Client: The target is bacterial D,D-heptose 1,7-bisphosphate phosphatase.

Target sequence: MLIILDRDGVINEYDGNYICCADDWHPIPGSIEAVARLCNAGHRIAIATNQSGIARGFYGLEELEAMHEKLECLVEAAGGCIDIIAYCPHHPDDHCHCRKPLTGLLEQIQSHYRLDSLDGAIMVGDSRKDLEAGVAGHCQPVLVRTGNGQDTERHLDARPIPGTEVVVYDNLSNFTDALLSAEGW

Starting binder: MRLTPEEILAMDFEEFRALKERMREEGVSLEPPDPLPGMTPEEIFALAKREAALNFRRFLRRERLRERAAR

Consultant: The structures here are computed rather than measured, so every effect on binding is a prediction.

Client: For the first round, evaluate how p.Arg58Lys in the binder affects affinity.

Consultant: Predicted affinity falls sharply. Arg58, in the binder's third helix, forms a salt bridge with target Glu72 and rests against Asp83 and Ile85. Lysine keeps the charge but yields no reliable docking, so arginine's reach and flat tip probably matter.

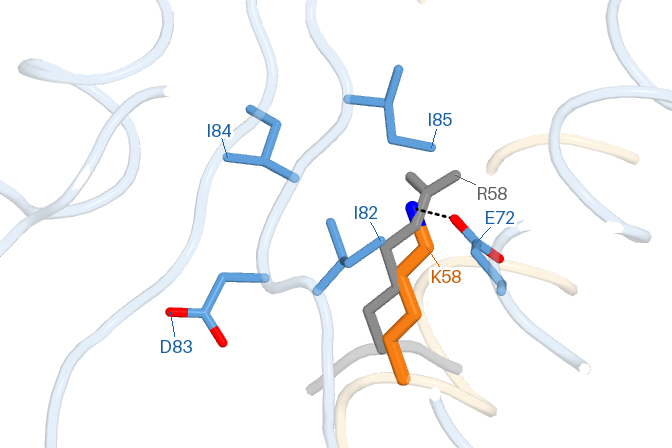
The p.Arg58Lys site near target Glu72, Asp83 and Ile85, with the old side chain gray, the new orange and target residues blue. Each close-up shows one of several predicted models, with close polar atoms joined by dashes; some don't hold up in repeat predictions, and the text doesn't count them.

Client: True or false: p.Leu54Gln would favor binding over the parent sequence.

Consultant: False; it is predicted to disfavor binding strongly, with no dependable placement. Leu54, on the same helix, has no consistent target contact, so contacts don't explain the loss.

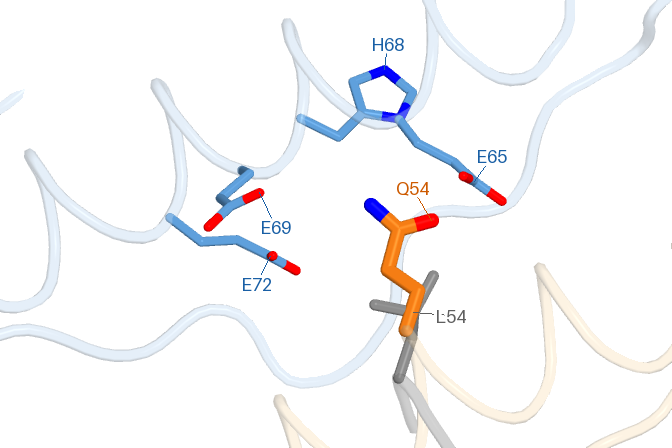
The p.Leu54Gln site near target Glu65, His68, Glu69 and Glu72.

Client: Explain briefly how p.Leu36Val changes binding.

Consultant: It greatly erodes predicted binding. The binder's loop residue Leu36 nestles against target Ile54 and Pro89. With valine the docking becomes uncertain, perhaps because it is too short for that hydrophobic patch.

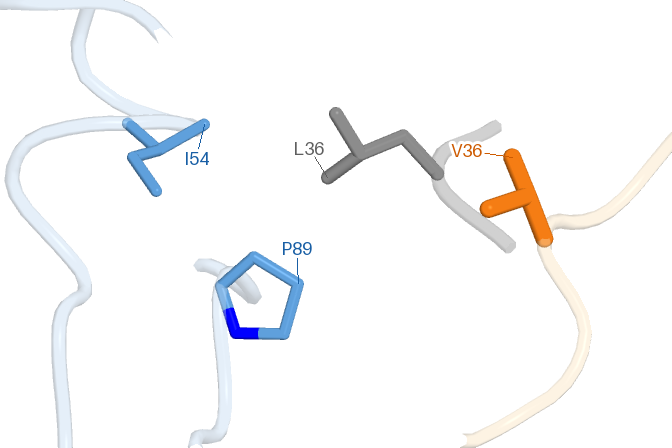
The p.Leu36Val variant overlaid on the parent's pose, beside target Ile54 and Pro89.

Client: Might a variant with p.Arg24Trp, p.Asp34Phe and p.Leu65Ala bind more poorly?

Consultant: No; it is predicted to bind far better and becomes the parent sequence. In the binder's second helix, Trp24 keeps a backbone hydrogen bond to target Arg114 and replaces a like-charge encounter with packing. In the loop, Asp34 only grazes the target, whereas Phe34 lies against its Cys98, Leu105 and Gln108. In the third helix, Ala65 gives up leucine's contact with target Gly80 and Cys81. This round alone cannot apportion credit.

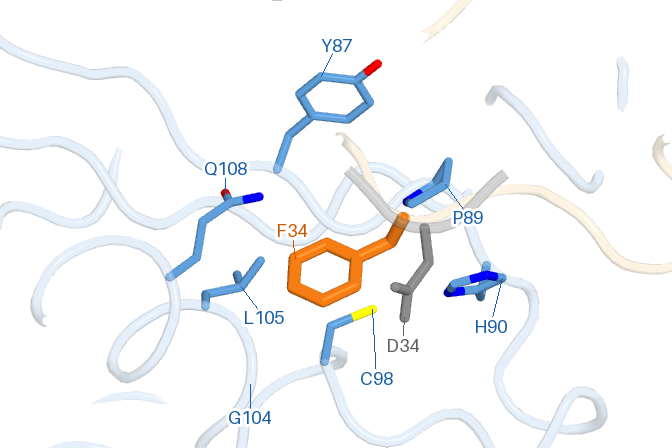
The p.Asp34Phe site near target Cys98, Leu105 and Gln108.

Client: What does p.Glu31Gln do to affinity?

Consultant: Predicted affinity increases, and the edit is carried forward. Both versions of this loop residue touch target Gln108, Ser111 and His112, but glutamine loses the hydrogen bond to Ser111. The contacts don't explain the gain; a neutral group may be cheaper to shield from water.

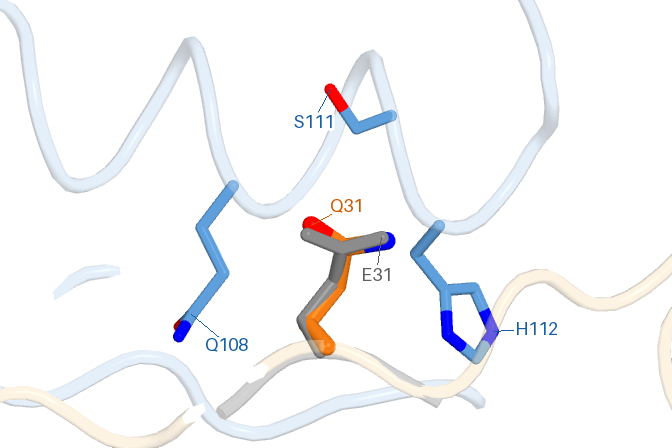
The p.Glu31Gln site near target Gln108, Ser111 and His112.

Client: True or false: p.Leu54Arg would favor binding.

Consultant: False; it is expected to disfavor binding heavily. In this parent, Leu54 leans on target Glu65; arginine instead forms salt bridges with Glu69 and Glu72. Since glutamine also loses here, a nonpolar side chain may be needed, possibly to support the binder's own structure.

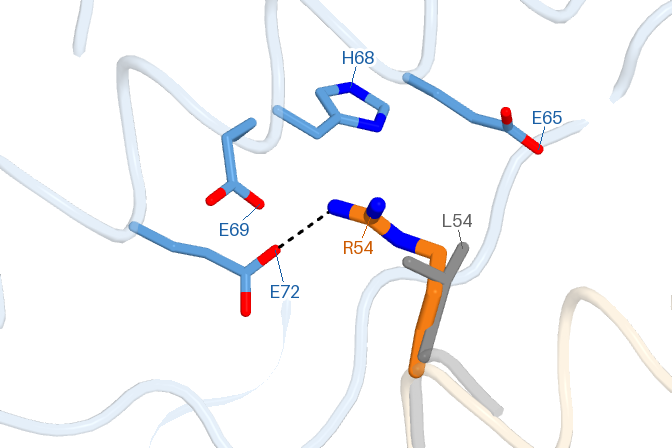
The p.Leu54Arg site near target Glu65, Glu69 and Glu72.

Client: How does p.Val28Ile change binding?

Consultant: It erodes modelled binding severely. Val28, in the binder's loop, sits against target His112, while isoleucine loses that contact and just brushes Arg114. There may be no room for the extra carbon.

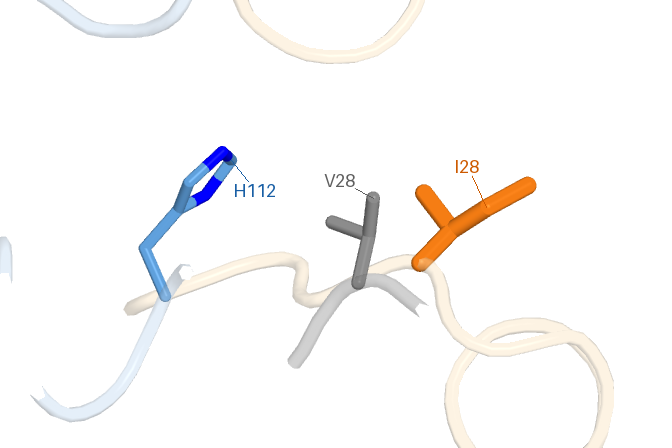
The p.Val28Ile site beside target His112.

Client: Might p.Trp24Glu, p.Leu47Tyr and p.Arg64Lys together give poorer binding?

Consultant: Yes, much poorer binding is expected. Glu24 trades tryptophan's packing and backbone hydrogen bond for a salt bridge with target Arg114. In the third helix, Tyr47 contacts target Leu61 and hydrogen-bonds to Tyr87, both of which leucine scarcely reaches. Lys64 loses arginine's salt bridge to target Glu76. No single edit can be blamed.

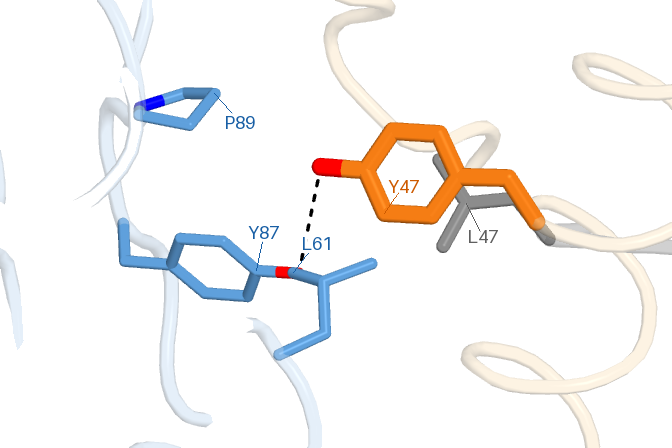
The p.Leu47Tyr site near target Leu61, Tyr87 and Pro89.

Client: Evaluate the combination of p.Trp24Phe, p.Phe34Ile and p.Arg58Met.

Consultant: Predicted affinity drops steeply, and no credible complex emerges. The edits shrink the ring against target Arg114, remove the ring against Leu105 and take away the charge paired with Glu72. Any of these could contribute.

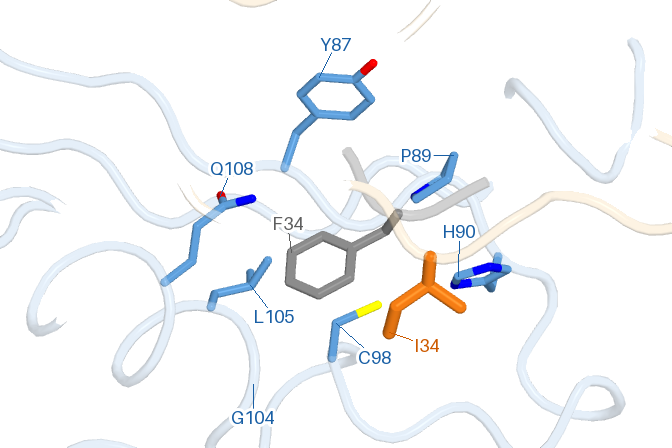
The p.Phe34Ile edit overlaid on the parent's pose, near target Cys98, Leu105 and Gln108.

Client: True or false: p.Ala65Leu would favor binding.

Consultant: True, as predicted, and it joins the parent sequence. Alanine makes no lasting contact, while the restored leucine covers target Gly80 and Cys81, plausibly anchoring the helix's end. Binder Arg57 also switches from target Glu69 back to Glu76. The earlier triple edit apparently gains despite its alanine.

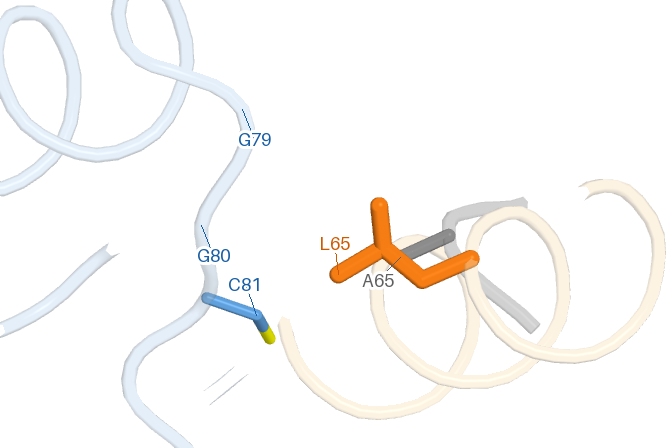
The p.Ala65Leu site near target Gly79, Gly80 and Cys81.

Client: Explain what p.Arg58Lys does in this parent.

Consultant: It again erodes predicted binding drastically. Arg58 now touches target Ile82 as well as Asp83 and Ile85, still pairing with Glu72. Lysine leaves the docking unresolved, reinforcing the inference that charge alone is insufficient.

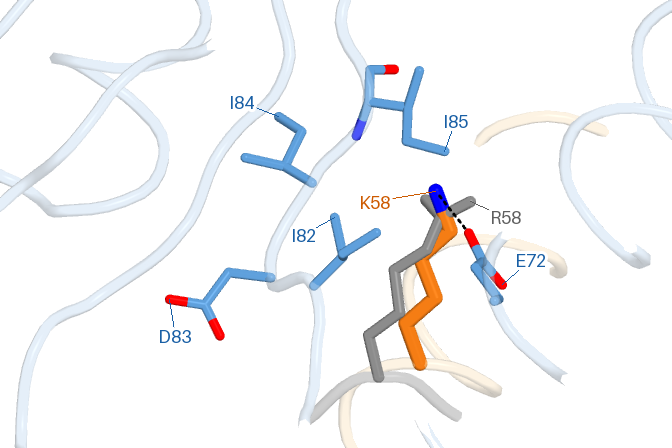
The p.Arg58Lys site near target Glu72, Ile82, Asp83 and Ile85.

Client: Might the p.Arg61Glu variant bind more poorly?

Consultant: Yes, far poorer binding is expected, with no trustworthy pose. From the third helix, Arg61 hydrogen-bonds to the backbone of target Glu76 and Gly80 and touches Cys81. Glutamate cannot donate those bonds and probably repels Glu76.

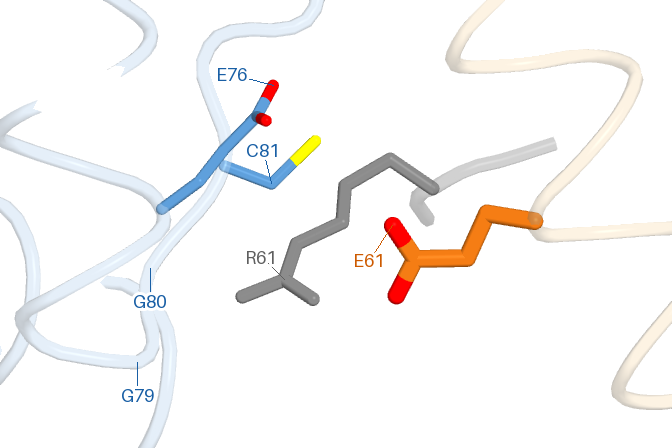
The p.Arg61Glu variant overlaid on the parent's pose, near target Glu76, Gly80 and Cys81.

Client: Evaluate the effect of p.Leu47Phe on affinity.

Consultant: Computed affinity decreases greatly, and the binder's placement becomes unclear. Leu47 hardly meets target Leu61 and Tyr87, so lost contacts explain little. Tyrosine here also appears in a losing variant, suggesting that a ring fits badly.

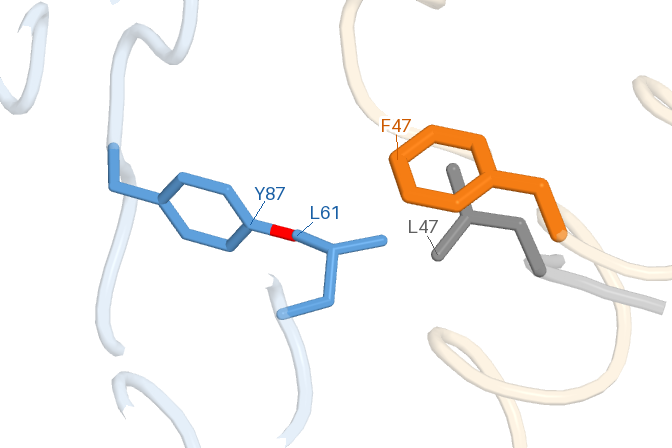
The p.Leu47Phe site near target Leu61 and Tyr87.

Client: True or false: p.Arg62Asn would favor binding.

Consultant: False; the prediction strongly disfavors it. Arg62, in the third helix, forms a salt bridge with target Asp83 despite the nearby positive Arg44. Asparagine still touches target Cys81 but offers Asp83 only a hydrogen bond. The charge pair seems worth the repulsion.

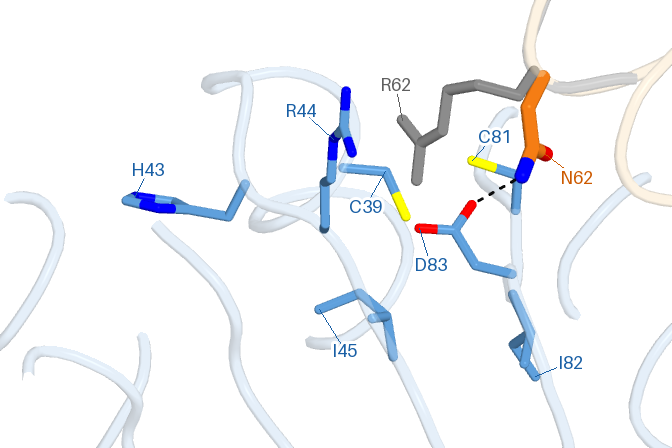
The p.Arg62Asn site near target Arg44, Cys81 and Asp83.

Client: Explain briefly how p.Phe34Asp changes binding.

Consultant: It erodes predicted binding substantially. Aspartate merely skims target Cys98 and Gln108 and loses Leu105, while binder Gln31 loses its packing too. This reversal isolates Phe34's value: its ring probably secures the loop on a partly hydrophobic surface.

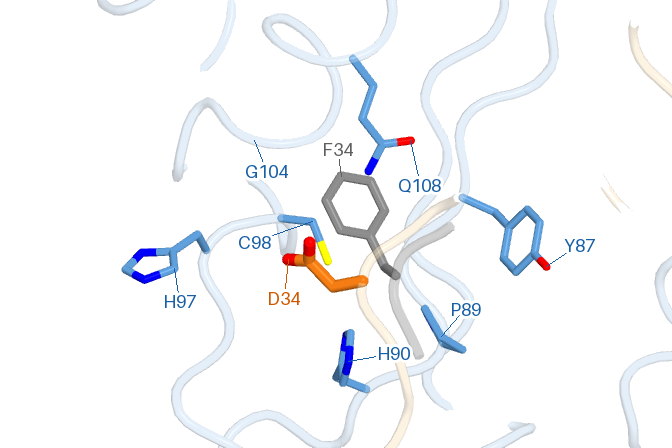
The p.Phe34Asp site near target His90, Cys98 and Gln108.

Client: Which design is best overall, and what does this target want?

Consultant: The best carries p.Arg24Trp, p.Glu31Gln and p.Asp34Phe. It is predicted to bind far better than the starting design, with a confidently modelled interface.

Final binder: MRLTPEEILAMDFEEFRALKERMWEEGVSLQPPFPLPGMTPEEIFALAKREAALNFRRFLRRERLRERAAR

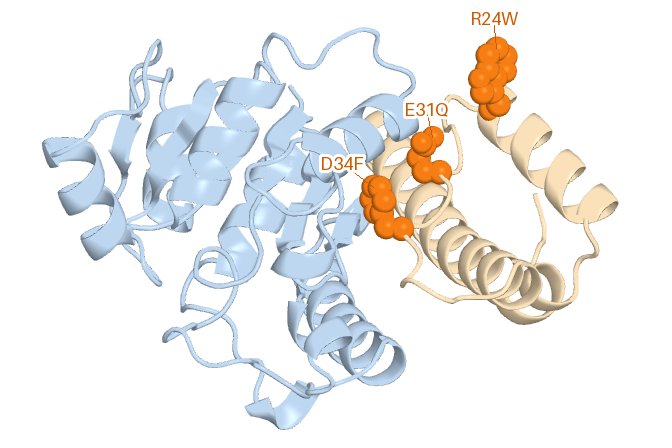
The whole final complex, target pale blue and binder pale orange, with side chains that differ from the start as orange spheres.

Consultant: The predictions favor arginines at binder positions 58, 61 and 62, facing target Glu72, Glu76 and Asp83, with Leu65 covering Gly80 and Cys81. In the binder's loop, they favor Phe34 against target Leu105, Leu36 against Ile54 and Pro89, compact Val28 and neutral Gln31. Trp24 suits target Arg114 in the models, though its contribution is never isolated.

They disfavor shortening those arginines or changing their charge, trimming binder Leu36 or Leu65, enlarging Val28, and placing aspartate at 34, a ring at 47 or a polar residue at 54. Even conservative swaps can be costly here, and a new salt bridge does not ensure better predicted binding.